Side-chain swaps in a nanobody against a DUF192 protein

The target, a DUF192 domain-containing protein from a Candidatus Pacearchaeota archaeon: MVVDFSFKLKNKIITLKVKKLTTIMQQSSGLMFKKKSPSLLFIQKKPVRHSIHSFFCKPFIAIWLLNDKIIDIKLINSNQASIKPKEKFNKLLEIPNNTKEFKEILKFVDDTANI

The starting binder, a nanobody of 121 residues: QVQLVESGGGSVQAGGSLRLSCAASGYSISNYFMAWFRQAPGKGDERVAVIDASDGATNYADSVKGRFTISQDNAKNTVYLQMNSLKPEDTALYYCASSRYLGLSSSFENWGQGTQVTVSS

Modelled complex:
Amino acid sequence: MVVDFSFKLKNKIITLKVKKLTTIMQQSSGLMFKKKSPSLLFIQKKPVRHSIHSFFCKPFIAIWLLNDKIIDIKLINSNQASIKPKEKFNKLLEIPNNTKEFKEILKFVDDTANI
Amino acid sequence: QVQLVESGGGSVQAGGSLRLSCAASGYSISNYFMAWFRQAPGKGDERVAVIDASDGATNYADSVKGRFTISQDNAKNTVYLQMNSLKPEDTALYYCASSRYLGLSSSFENWGQGTQVTVSS
């Protein structure tokens, strides 16, 4: 089911359509082998610091949040292993490069990389 | 008791304007996200506009961007929705809602009763 998700980035409110998932991210991203996908929102009950990977994924933006606060934001290119955020998170937003929001949000990644 | 009361709905011809008001009581809106939702017959809820009452940041649904403006008056504890260039597809029951947190639409905590907006062609 696709729903709206909103968060603050650089004093702007951003809203996008997401597919909500509650399964823990393992070694594989939810974007694996997909040409097109909606943005994915992974939700955990407890903060974790699990890694993700991008094998067989097209590029996407990863945003890790703890509650409403952005913990980390990265542009993830294809075929990267063991990508971890700076701190623990309970939400992970994956924005695939086929979405209209990718280009808009990418501007902020260049300003906030490695925060 | 926490309460949100909408007003300003009504009937208008296409191309017209309306201004909705949402008066909050029982709490101060100044630290909340305030939003307008709408529900058309046979459709689910759509969040049309949201404002962070603490700093004035806003976001709009694509369907209303450039036509609707959300604003606030913290001294009156009130949020407004200025609706310009109205179209028949804007016909809906409009709701005000508040939350301490953004995220999913289901995270909104307080809801008003709604005010009907009807746009004739």

The site lies mostly on target strands, around D4 to K8 and I13 to T15. The binder gathers F33, V50, A57, N59 and L102 around target I13, while its framework R47 hydrogen-bonds to target S6 and T15. Numbering runs sequentially along each chain and follows no antibody scheme. All structures and binding effects here are computed, not measured. Each candidate is made from and compared with the current lead, the best design so far.

1. Does L102N damage binding to the target? It does; predicted binding suffers badly. In CDR3, the binder's L102 nestles against target S6, F7, K8 and I13, whereas the asparagine candidate cannot be placed reliably. A polar amide is probably a poor substitute in this largely nonpolar contact.

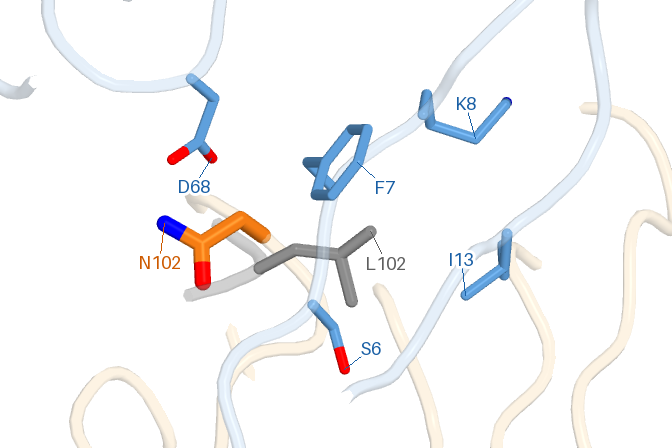
L102N overlaid on the earlier pose, with the old side chain gray, the new one orange, and target S6, F7, K8 and I13 blue. In every panel, a dashed line is a polar contact in that particular model; the text goes by what most predictions agree on, which may be fewer bonds.

2. Does N59T make the binder hold the target better? No, it is predicted to bind worse. In CDR2, N59 rests on target I13 and hydrogen-bonds to that residue's backbone and to target T15. Threonine's branched shape may fit less well, though its position is too uncertain to tell.

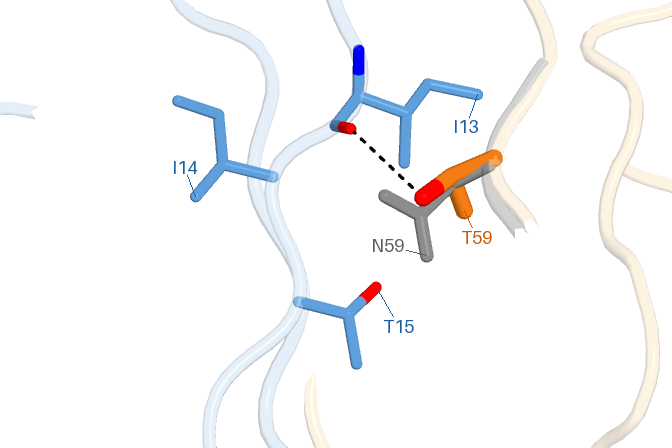
N59T beside target I13, I14 and T15.

3. Are D52W and G103Y together predicted to strengthen or weaken binding? They are predicted to weaken it greatly. Binder D52 forms a salt bridge with target K8, and binder G103 bonds backbone to backbone with target S6. No dependable complex emerges after the swaps, and either the lost charge or the added bulk could be responsible.

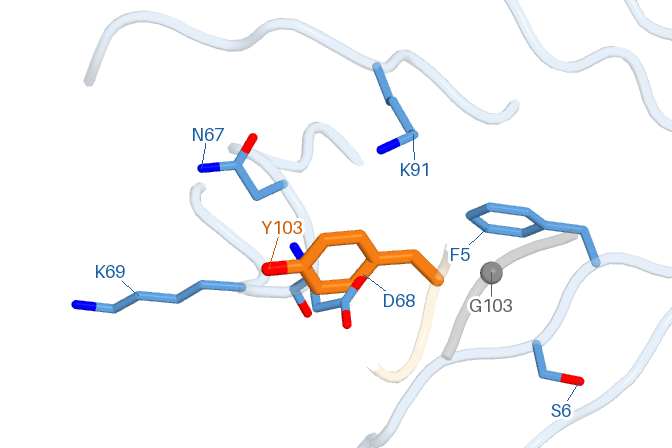
G103Y overlaid on the earlier pose, near target F5, S6, N67 and D68.

4. What happens to binding when the binder carries L102D and L104F? Predicted binding deteriorates sharply. These CDR3 leucines cover target F5 through K8 and I13, and without them the binding arrangement is unclear. Burying a charge at 102 is plausibly costly, but the larger ring at 104 may also interfere.

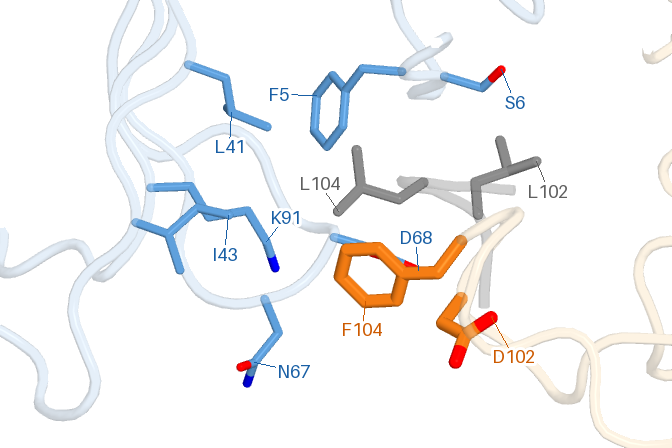
L102D and L104F overlaid on the earlier pose, near target F5, S6, L41 and I43.

5. How would N59Q, G103L and S105R change the interaction? They would be expected to weaken it severely. The swaps alter two hydrogen-bonding binder residues, N59 and G103, along with S105, which only grazes target D4. The new contacts are unresolved, though leucine may crowd the close backbone approach to target S6.

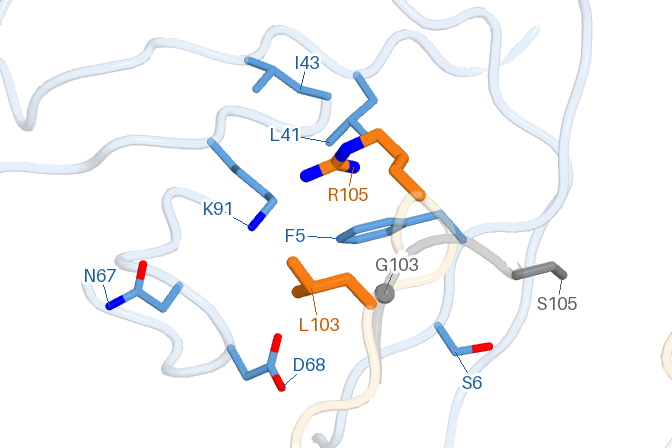
G103L and S105R overlaid on the earlier pose, near target F5, S6, D68 and K91.

6. Do D52H, A57W and Y101H harm binding? They do; modelled binding falls steeply. Beforehand, binder D52 pairs with target K8, A57 lies against target I13, and Y101 brushes target D68. The candidate has no trustworthy placement, perhaps because it gives up a salt bridge and puts a large ring where a methyl group fits.

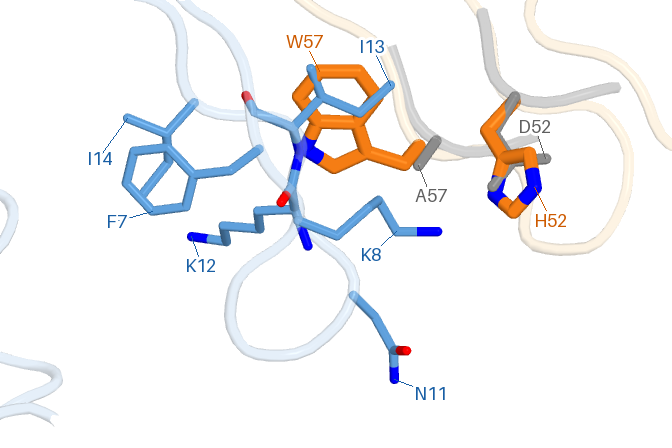
D52H and A57W overlaid on the earlier pose, near target K8, N11 and I13.

7. Do D55N, A57M and T58M improve binding? No, predicted binding goes down. In CDR2, D55 makes a salt bridge with target K8, A57 sits on target I13, and T58 just reaches that same isoleucine. The swaps remove a charge and add bulk, but the resulting geometry is too doubtful to show which matters.

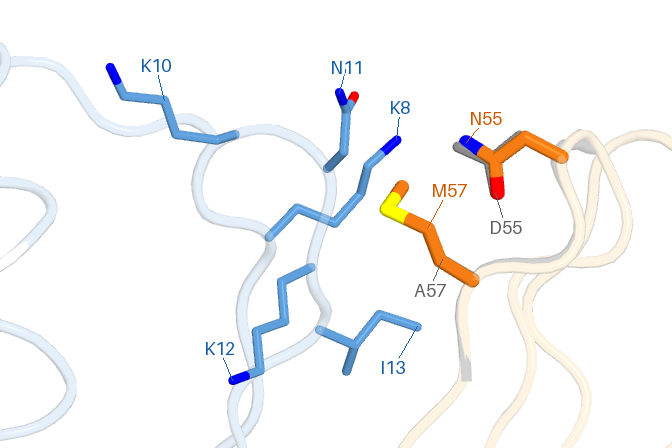
D55N and A57M near target K8, N11 and I13.

8. Is S105T predicted to strengthen or weaken binding? Neither; predicted binding stays about the same. Binder S105 hardly meets target D4, and threonine makes no lasting contact, so little seems to be at stake. The starting design remains the current lead.

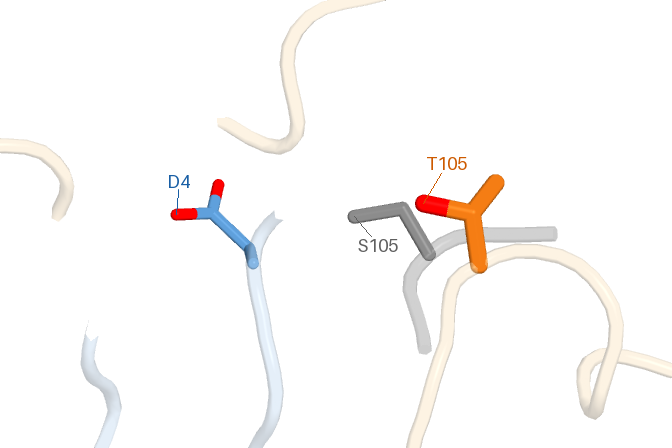
S105T beside target D4.

9. What happens when the binder carries S105Y and S107D? Predicted binding improves, and this candidate becomes the current lead. Binder Y105 lies against target D4 and hydrogen-bonds to it, replacing serine's faint touch. Binder position 107, previously without a stable partner, gains a salt bridge to target K91. Either new CDR3 contact could account for the gain.

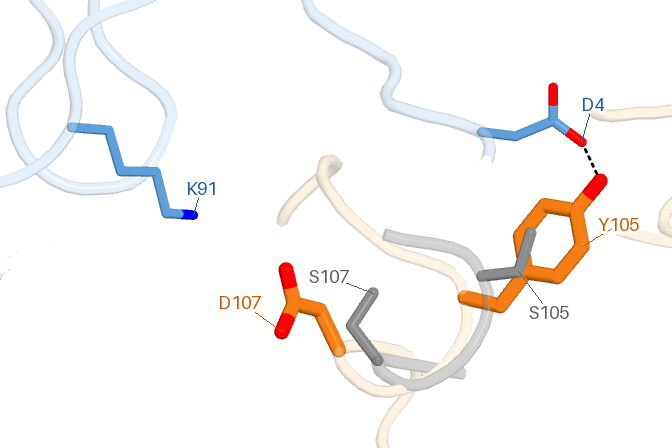
S105Y and S107D with target D4 and K91.

10. How would D55S, N59S and Y105R change the interaction? They would be expected to strengthen it, and all three pass into the current lead. Locally, contacts are lost: binder S55 only skims target K8, and R105 gives up tyrosine's hold on target D4. Binder S59 keeps the packing on target I13 and the bond to T15, but not the backbone bond. Elsewhere, binder R47 trades its bond to target T15 for packing and a backbone hydrogen bond with target D4, and binder L104 reaches target L41. These indirect gains may outweigh the losses.

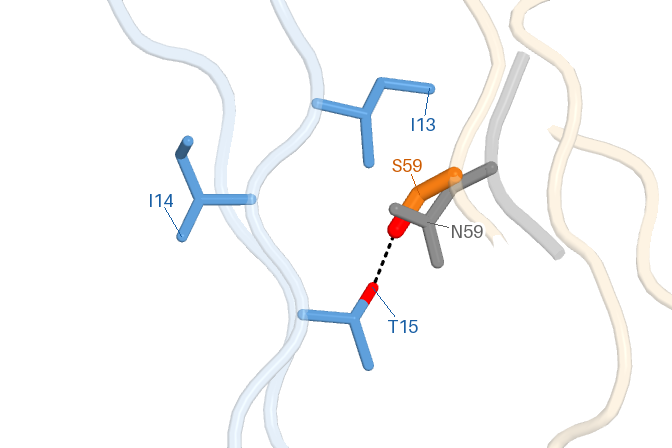
N59S beside target I13, I14 and T15.

11. Do S55I and L102I damage binding? They do; computed binding suffers heavily, and no convincing complex forms. Binder S55 has little contact with target K8, while L102 fits among target S6, F7, K8 and I13. Isoleucine is just as nonpolar as leucine, so shape may matter at 102, although the swap at 55 could share the blame.

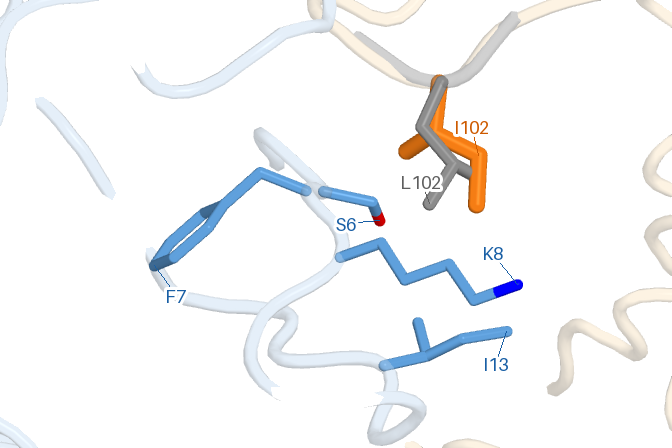
L102I overlaid on the earlier pose, against target S6, F7, K8 and I13.

12. Do S54G, S59N and R105S make the binder bind better? No, it is predicted to bind worse. Binder position 54 still has no stable contact, and 105 still only grazes target D4. Binder N59 regains its bond to the target I13 backbone, F33 meets target K8, and R47 returns to target T15 while letting go of D4. That release may be the cost, since the restored hydrogen bonds bring no net benefit.

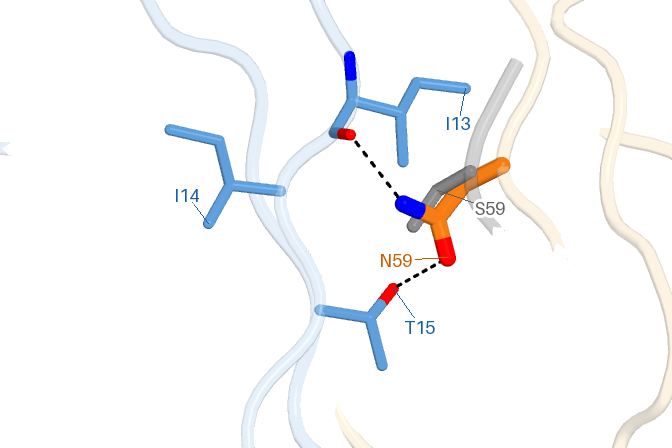
S59N beside target I13, I14 and T15.

13. Are S55Y and Y101A predicted to strengthen or weaken binding? They are predicted to weaken it markedly. Before and after, binder position 55 lightly touches target K8 and position 101 leans on target D68, so these contacts do not explain the drop. The binder as a whole shifts, possibly in response to the changed side-chain sizes.

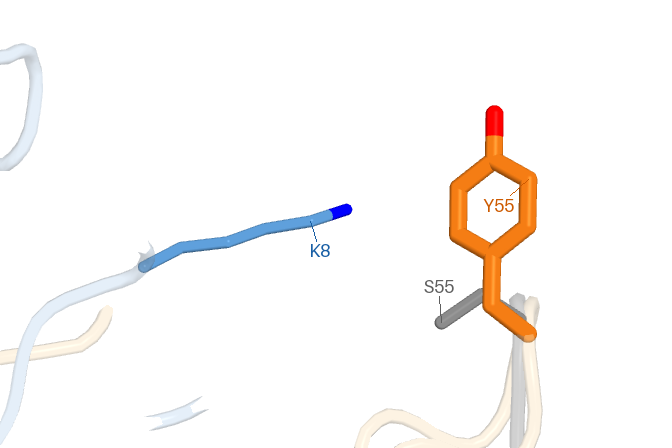
S55Y beside target K8.

14. What happens to binding with Y101Q? Predicted binding improves, and the swap joins the current lead. Tyrosine and glutamine at this CDR3 position both rest against D68 in a target loop, so the contacts offer no clear reason. A flexible polar amide may suit that acidic neighbor better than a ring does.

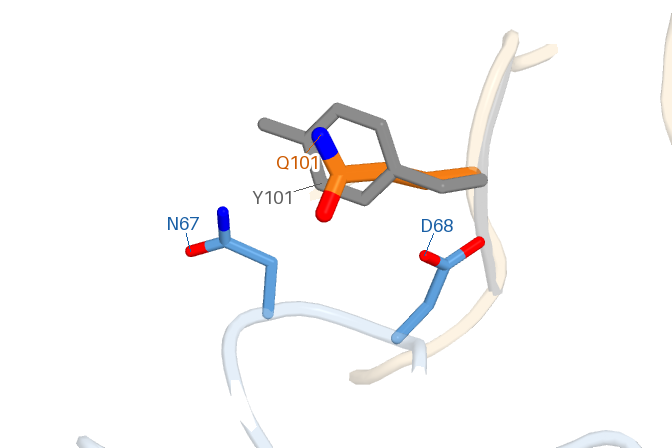
Y101Q beside target N67 and D68.

15. How would T58V, S59L and L102M change the interaction? They would be expected to weaken it greatly. Binder T58 is marginal, but S59 hydrogen-bonds to target T15, and L102 now has a backbone bond to target D68 as well as its packing. The new arrangement is uncertain. Leucine at 59 lacks the bonding hydroxyl, and methionine may fit poorly at 102.

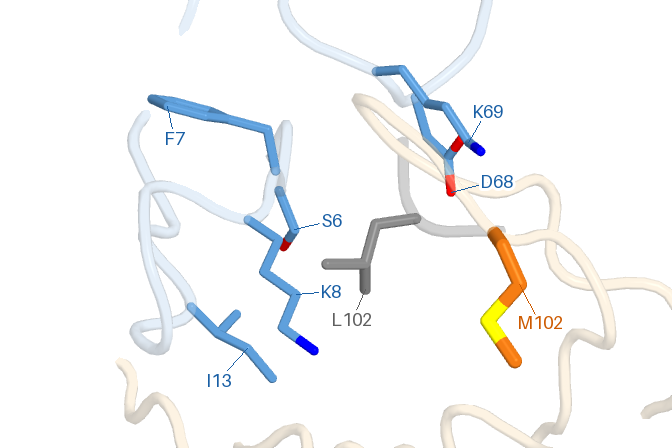
L102M overlaid on the earlier pose, near target S6, F7, K8, I13 and D68.

16. Do V50I, L104N and R105G hurt binding? They do; predicted binding drops a long way. In the current lead, V50 contacts target I13, L104 covers target F5 and L41, and R105 skims target D4. The candidate finds no reliable position, and putting a polar residue against the nonpolar F5 and L41 is one likely cause.

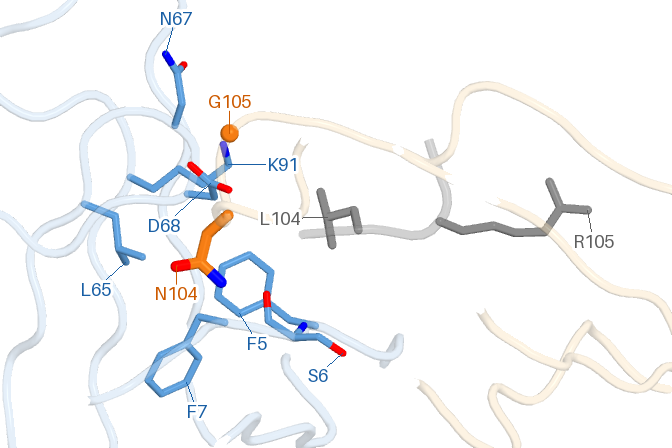
L104N and R105G overlaid on the earlier pose, near target F5, S6, F7 and D68.

17. Do G103A and L104Y tighten binding? No, modelled binding is far worse. Binder G103 supplies the backbone bond to target S6, with L104 next door on target F5 and L41. Both swaps add bulk, which may push CDR3 off the strand, but no credible structure is available to confirm this.

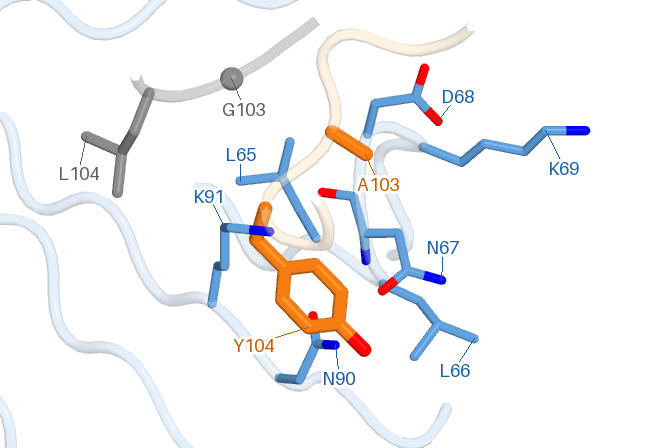
G103A and L104Y overlaid on the earlier pose, near target L65, N67, D68 and K91.

18. Are F33M, T58V and L102M predicted to strengthen or weaken binding? They are predicted to weaken it severely. Binder F33, in CDR1, and L102 both press on target I13, which binder T58 only brushes. The new contacts cannot be established, though two flexible methionines may enclose that isoleucine less snugly.

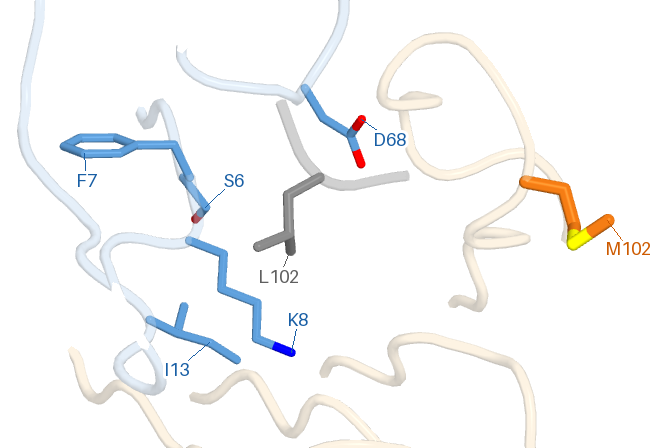
L102M overlaid on the earlier pose, with target S6, F7, K8, I13 and D68.

The best design overall is candidate 14, which carries D55S, N59S, Y101Q, S105R and S107D relative to the start. Its predicted binding is far better than the starting design's, and its interface is modelled with moderate confidence.

Its sequence: QVQLVESGGGSVQAGGSLRLSCAASGYSISNYFMAWFRQAPGKGDERVAVIDASSGATSYADSVKGRFTISQDNAKNTVYLQMNSLKPEDTALYYCASSRQLGLRSDFENWGQGTQVTVSS

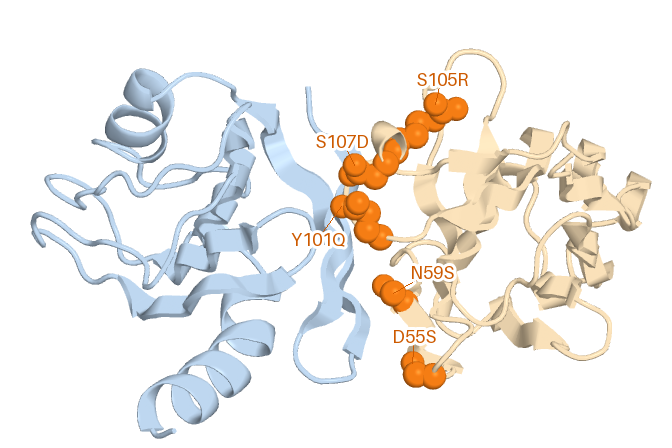
The final complex, with the target pale blue, the binder pale orange and the side chains that differ from the start as orange spheres.

The predictions favor a binder that lays closely fitting nonpolar side chains on the target's strands. In CDR3, that means leucine at 102 against target S6 to K8 and I13, glycine at 103 for the backbone bond to target S6, and leucine at 104 on target F5 and L41. Binder F33, V50 and A57 complete the packing around target I13. Polar anchors surround this core: binder D52 pairs with target K8, D62 with target K100, and R47 bonds to target D4 and S6.

At the edges, the predictions favor glutamine at binder position 101 and, as parts of combined swaps, serines at 55 and 59, arginine at 105 and aspartate at 107, although the salt bridge from 107 is not among the final contacts. They disfavor asparagine at 102 and threonine at 59, each tested alone. Other replacements at 102 to 104, loss of the acid at 52 and bulk at 55 or 57 also look best avoided, though that evidence comes only from candidates with several swaps.